A surface that mixes exposed hydrophobic side chains with charged ones poses a double problem: a binder must cover the former without leaving the latter short of hydrogen bonds. The site studied here, on a cupin type-2 domain-containing protein from Bacteroidota, was of this kind, and the binder was an antibody Fv. All structures were modelled, and every effect reported reflects a computed assessment of the interface, not a measurement.

Target sequence: MENKPLDNVFDAPGWDKIKEYYETLIEKPGFRIEKIMSSGHTSPAEGWYDQNENETVILLKGHAVIEFEKDRRVEMKTGDVLTIYAHELHKVVFTSVDPECVWVAVFWN

Starting Fv: VH: QVQLVQSGGEVKKPGASVKVSCKASGYTSTDGLISWVRQAPGQGLEWMGWIGHSFGRTNYEQKFQGRVTMTTDTSTGTAYMELRSLTSDDTAVYYCARGIEDEEYGYYYFFLGVWGQGTTVTVSS VL: DIQLTQSPDSLAVSLGERATINCKSSQSLYFSPFDKEDLAWYQQKPGQPPKLLIYWASTRASGVPDRFSGSGSGTDFTLTISSLQAEDVAVYYCQQGDNNQITFGGGTKVDIK

Structure prediction before any mutation:
Amino acid sequence: MENKPLDNVFDAPGWDKIKEYYETLIEKPGFRIEKIMSSGHTSPAEGWYDQNENETVILLKGHAVIEFEKDRRVEMKTGDVLTIYAHELHKVVFTSVDPECVWVAVFWN
Amino acid sequence: QVQLVQSGGEVKKPGASVKVSCKASGYTSTDGLISWVRQAPGQGLEWMGWIGHSFGRTNYEQKFQGRVTMTTDTSTGTAYMELRSLTSDDTAVYYCARGIEDEEYGYYYFFLGVWGQGTTVTVSS
Amino acid sequence: DIQLTQSPDSLAVSLGERATINCKSSQSLYFSPFDKEDLAWYQQKPGQPPKLLIYWASTRASGVPDRFSGSGSGTDFTLTISSLQAEDVAVYYCQQGDNNQITFGGGTKVDIK
């Protein structure tokens, strides 16, 4: 095992920046880790995310606002970690354009 | 204090292209947006688009889509705006501008706190 | 597409008197993520680039005299110069940044009566 490949969470080769960038880093039974990049991208104005998994999201770069039911808003700055439990309705209402947002999300059960 | 220094004025013929540079002076590497705004003689301000300084994402005003290209060179702190297929209607002063930085919300805003001195582009036959 | 309409197109005010400039948006400029109004005001003197006066509808930029104030919400906004000075003769523009787009109003020329 002489050569270990290295990935860098800040690299997004070939990203056209029209849509969010998603990459699965690891996927195993019961959890996965995704890298996400956003630049001004937000959730659709209508509807909520309602997911079966718990999600722990880490904002590595940029600045974002996540909205929960009843107009509850959570501002995330670089270094912030937020856990969103299964079936907590949420949506992303702001992501910084420059610097862009770089996220690592852990989905778990 | 950040200053934006633009390239000098140019005279062009119809059909040509112009490329205007905008260099931050006294600026250390930071993130943010550079907007390009033009003003024809005796007219108001017209936004052309912006480019992310370090990341390079662009957003062009619909009127200029297909005729404008904005780029950055992060190693020199320089932004560029190229406008192609010039007509006499493109005669204007072209400004670059940076958004202000707000300590609470960070730097991403479209409120233009630092302006270049302007570059006069004259398009005549 | 958001349109900004300024009124009046021009205004003549005696020195020391109040000048009032209006900006009306075709859509609300309320920016809910920050609970702020996405509107700025600029001053431009002949031969000079514009200068930012007010942002977030009512916040004065650094170095701007306190005779300049901004107010309003939703679709209706006002720039007020409480006591006009000779150096305030200029064209004033409102500007919005909603949806990552920038739109300027048509401008209001302020002169001394």

Numbering is sequential along each chain. Binder residues carry HC or LC, for heavy or light chain, and unprefixed residues belong to the target. Initially, the first two HC loops gathered around the target loop bearing V97, D98 and P99, while the first LC loop lay against the strand residues V93 and F94. Each mutant was built on, and compared with, the best design so far, called the reference.

The first mutant was HC G56→D + Y105→T. The glycine grazed K17 and D98, and the tyrosine packed on H63 and made a backbone hydrogen bond to it. Predicted affinity decreased, and the starting design remained the reference. No reliable pose emerged; an acid near D98 or the lost ring could have been responsible.

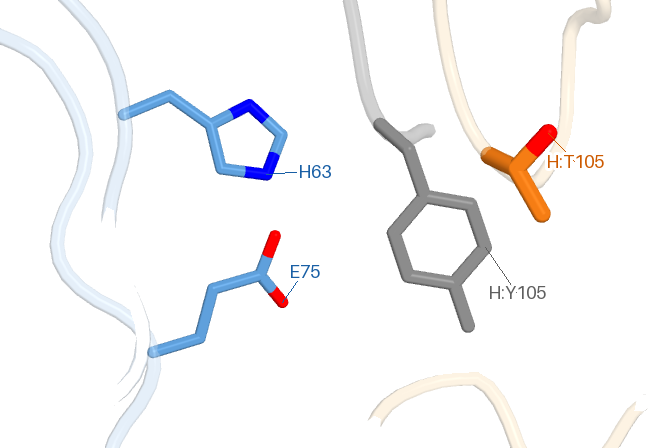
HC Y105→T overlaid on the earlier pose near H63 and E75, with the old side chain gray, the new one orange and target residues blue. Dashes in these pictures mark polar contacts in a single prediction; the text follows the consensus of the predictions, so the two can differ.

HC F55→S + LC N100→W replaced a phenylalanine lying against W15, K17, S39 and E100, and an asparagine that only brushed G40. Computed binding went up, and this became the reference. The serine hydrogen-bonded to D98 and the V97 backbone, while the tryptophan covered F94 and V97. Either could have helped, by satisfying a polar loop or by burying hydrophobic surface.

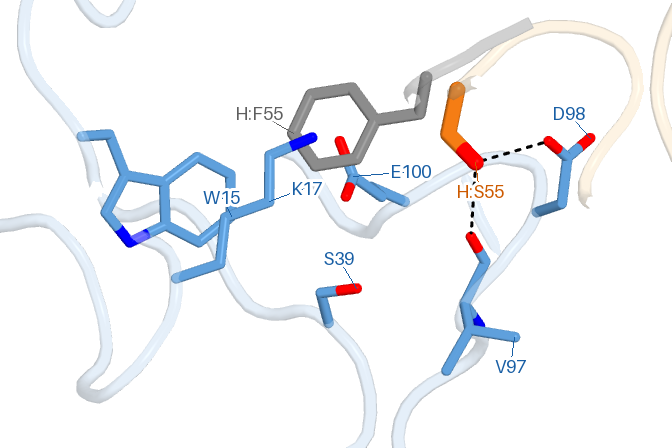
HC F55→S with W15, K17, S39, V97, D98 and E100.

In HC R57→H + E103→D + LC D38→N, only the arginine had a steady contact, hydrogen bonding to S39. The mutant came out ahead in the prediction, and all three edits were kept. The histidine still bonded to S39 and packed against it and K17, perhaps suiting the lysine better than a positive arginine had. The other positions stayed out of contact, though indirect effects were possible.

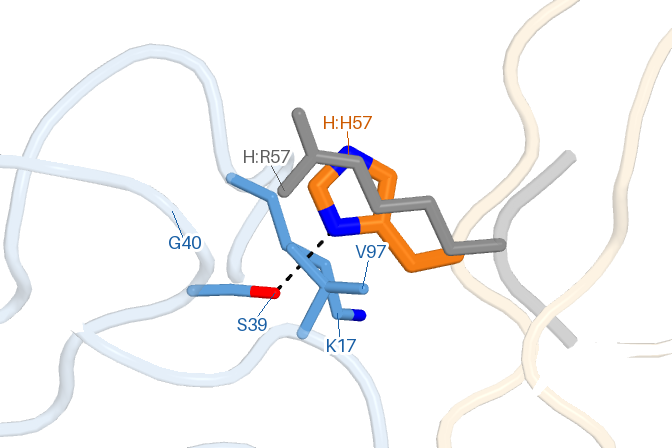
HC R57→H with K17, S39, G40 and V97.

HC G32→I + G52→D altered two glycines beside D98, the first bonded to it through the backbone and the second only just in reach. The mutant scored far below the reference and was dropped. It had no dependable pose, plausibly because the edits crowded D98 and brought a like charge close.

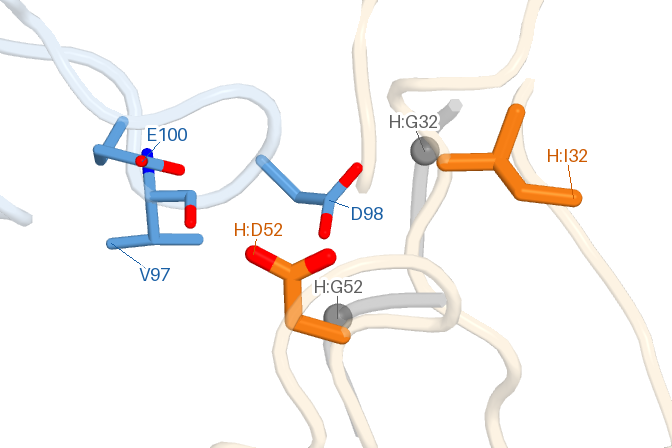
HC G32→I + G52→D overlaid on the earlier pose near V97, D98 and E100.

HC D31→Y + I100→H changed an aspartate that rested on P99, close to the negative D98, and an isoleucine with no lasting contact. Predicted affinity increased, making this the reference. The tyrosine packed on P99, and HC Y105 gained packing on H63 and K77. Relief of charge repulsion was a likely cause, along with the good fit of aromatic rings against proline.

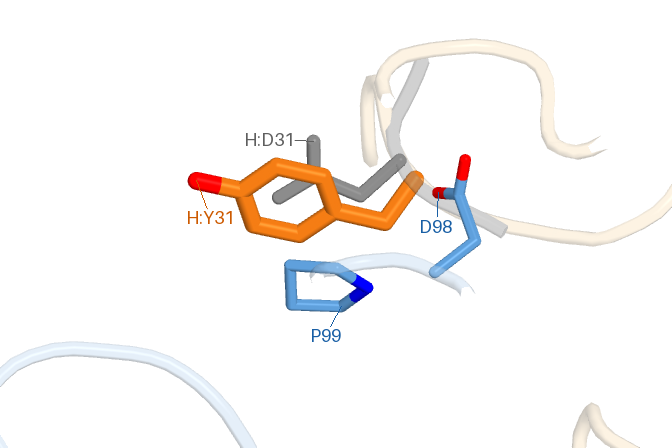
HC D31→Y with D98 and P99.

Next came HC Y31→F + S55→H + G56→R, involving the tyrosine on P99, the serine bonded to V97 and D98, and the glycine at the edge of D98. The combination was predicted to be very harmful and was discarded. Without a trustworthy pose the cause was uncertain, although disruption of the serine's hydrogen bonds was a candidate.

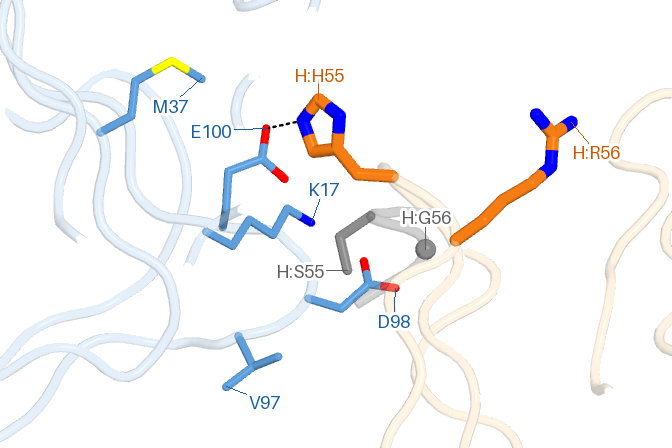
HC S55→H + G56→R with K17, M37, V97, D98 and E100.

HC G99→N + LC S32→M changed a glycine with no steady contact and a serine whose backbone bonded to R73. The pair was predicted to be helpful and entered the reference. The methionine kept that bond and added packing on E67, R73 and V93, while the asparagine made no lasting contact. A flexible, nonpolar chain probably suited the valine and the aliphatic stems of the charged residues.

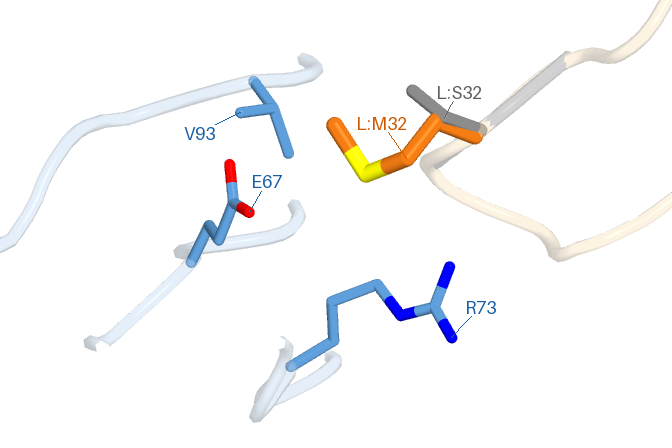
LC S32→M with E67, R73 and V93.

HC H53→T + E101→P replaced a histidine whose backbone bonded to D98 and a glutamate that did not engage the target. Computed binding was essentially unchanged, so the reference stood. Threonine made the same backbone bond, suggesting that the ring mattered little, and the proline remained out of contact.

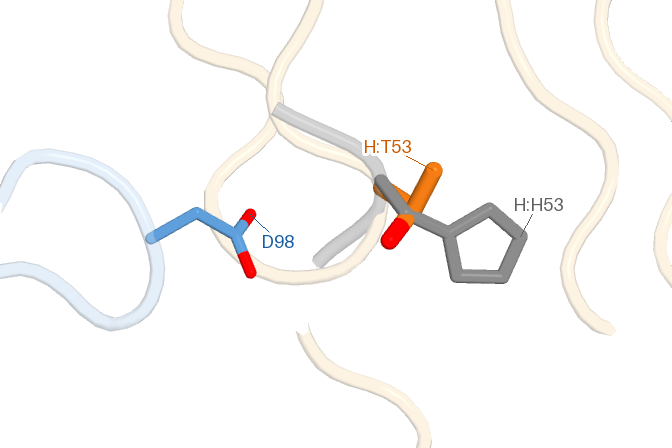
HC H53→T with D98.

HC H53→T + LC Y30→F paired the same edit with one at a tyrosine that skimmed R73. This mutant scored level with the reference and was not adopted. The D98 bond persisted, and the phenylalanine had no steady contact. LC D35 gained a salt bridge to R73, possibly offsetting packing lost on K77 and E67.

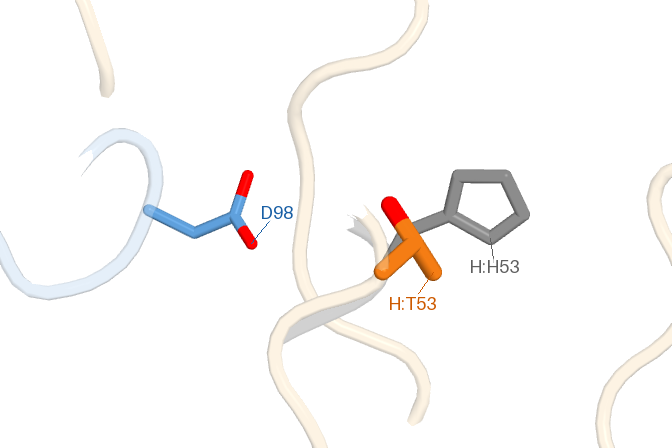
HC H53→T beside D98.

HC G32→Y + H57→S + LC M32→E changed the glycine bonded to D98, the histidine on K17 and S39, and the methionine on E67, R73 and V93. It came out behind in the prediction and was set aside. The tyrosine lost the D98 bond, and the serine bonded to K17 and E100 instead of S39. The glutamate formed a salt bridge with R73 but gave up the packing and sat near E67 and D71, whose repulsion may have cancelled the benefit.

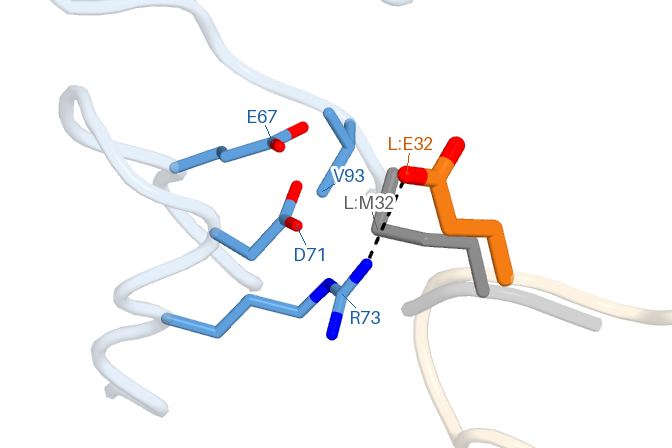
LC M32→E with E67, D71, R73 and V93.

In HC Y31→T + L33→V + Y107→R, the old residues lay on P99, on V97 and out of steady contact, respectively. Computed binding went down, and the edits were not kept. Threonine still met P99, but valine scarcely reached V97 and arginine found no partner. Thinner hydrophobic cover was a plausible cause, though HC Y109 also lost its hold on H63.

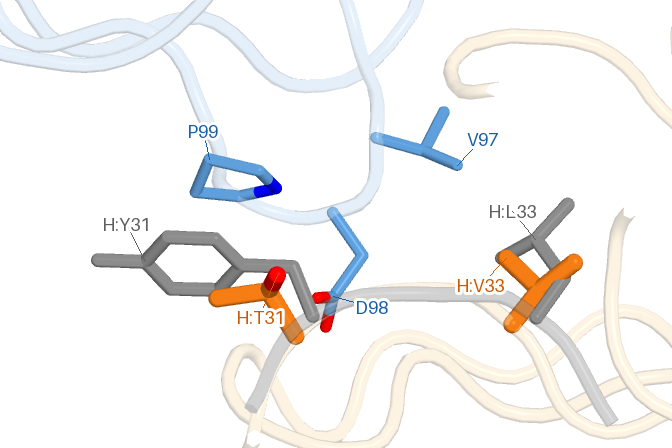
HC Y31→T + L33→V with V97, D98 and P99.

HC L33→F + H57→Q revisited the leucine on V97 and the histidine on K17 and S39. Predicted affinity fell, leaving the reference in place. The phenylalanine packed on V97 and D98, and the glutamine hydrogen-bonded to K17 and S39 without the former packing. HC S55 lost its bond to the V97 backbone, hinting that the larger ring had disturbed the fit.

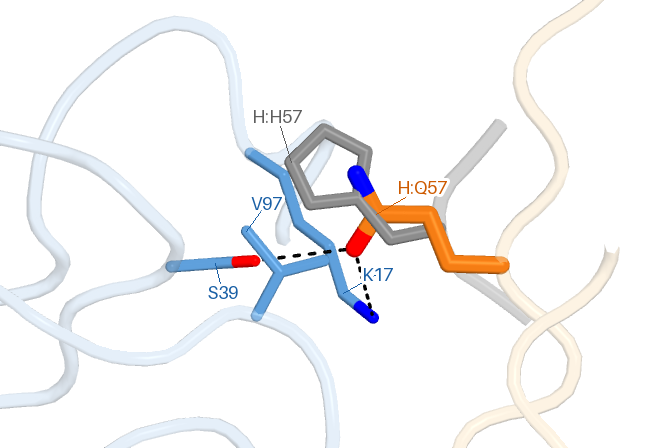
HC H57→Q with K17, S39 and V97.

HC Y31→R + Y109→F altered the tyrosine on P99 and another that hydrogen-bonded to H63 while packing on H63, F94 and S96. The mutant fell far behind in the prediction and was rejected. The arginine left P99 and, despite its opposite charge, hardly reached D98. The phenylalanine had no steady contact, so the missing hydroxyl may have held that ring in place.

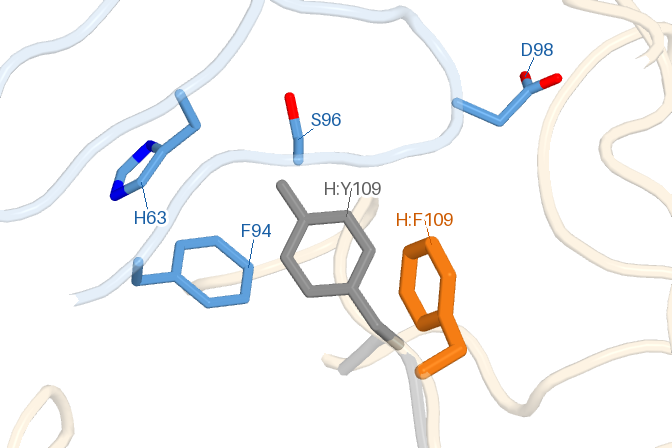
HC Y109→F with H63, F94, S96 and D98.

HC S55→H + H57→D replaced the serine bonded to V97 and D98 and the histidine against K17 and S39. Computed binding dropped sharply, and neither edit was retained. The Fv took a different pose, with the new histidine on A45 and E46 and the aspartate bonded to the A45 backbone. These contacts apparently could not replace the original ones. Size alone was an incomplete explanation, since phenylalanine had once fitted at HC 55.

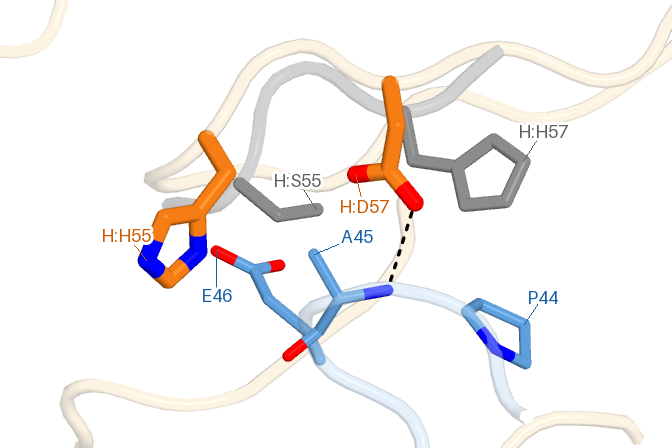
HC S55→H + H57→D near P44, A45 and E46, with the earlier binder overlaid on the mutant's pose.

HC H53→R + LC F34→V changed the histidine with the backbone bond to D98 and a phenylalanine spanning H63, V65 and F94. The pair was predicted to be harmless, but no better, and the reference stayed. Arginine preserved the backbone bond, whereas valine left the patch and merely brushed R73. HC Y108 picked up F94 and HC Y109 traded H63 for D98, which may have compensated.

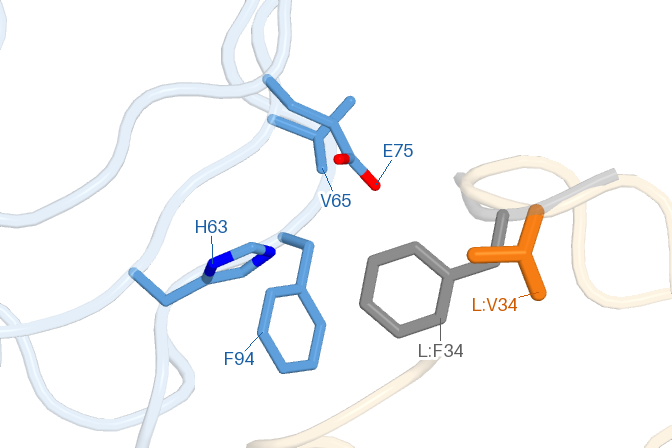
LC F34→V with H63, V65, E75 and F94.

HC S55→N + Y107→F changed the serine bonded to V97 and D98 and a tyrosine without steady contact. Predicted affinity held about constant, and the edits were not carried forward. Asparagine kept bonds to the V97 backbone and D98 and also reached K17 and E100, while the phenylalanine grazed E75. Another compact, polar side chain seemed able to do the serine's job.

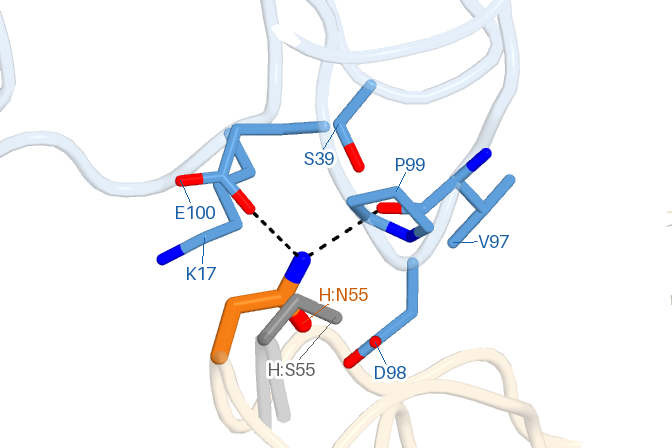
HC S55→N with K17, S39, V97, D98, P99 and E100.

The best design was therefore the seventh mutant, carrying HC D31→Y + F55→S + R57→H + G99→N + I100→H + E103→D and LC S32→M + D38→N + N100→W. It scored far above the start, with a confidently modelled interface.

Final Fv: VH: QVQLVQSGGEVKKPGASVKVSCKASGYTSTYGLISWVRQAPGQGLEWMGWIGHSSGHTNYEQKFQGRVTMTTDTSTGTAYMELRSLTSDDTAVYYCARNHEDDEYGYYYFFLGVWGQGTTVTVSS VL: DIQLTQSPDSLAVSLGERATINCKSSQSLYFMPFDKENLAWYQQKPGQPPKLLIYWASTRASGVPDRFSGSGSGTDFTLTISSLQAEDVAVYYCQQGDNWQITFGGGTKVDIK

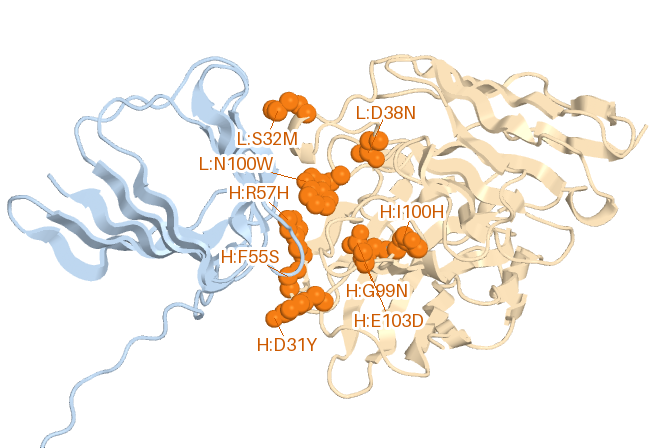
The final complex, with the target pale blue, the binder pale orange and side chains that differ from the start as orange spheres.

Because edits were always combined, the preferences of single positions remained inferences. Around D98, the predictions favored backbone hydrogen bonds from HC 32 and HC 53–55, with serine or asparagine at HC 55 and latitude in the side chain at HC 53. They favored tyrosine at HC 31 on P99, histidine at HC 57 on K17 and S39, and tyrosine at HC 109 by H63. The hydrophobic surface suited nonpolar cover: HC L33 and W50 on V97, LC W100 across V97 and F94, LC F31 and P33 on F94, and LC M32 by V93 and R73. They disfavored combinations that put acids near D98 or E67, placed histidine at HC 55, removed the hydroxyl of HC Y109, or replaced the glycines at HC 32, 52 and 56.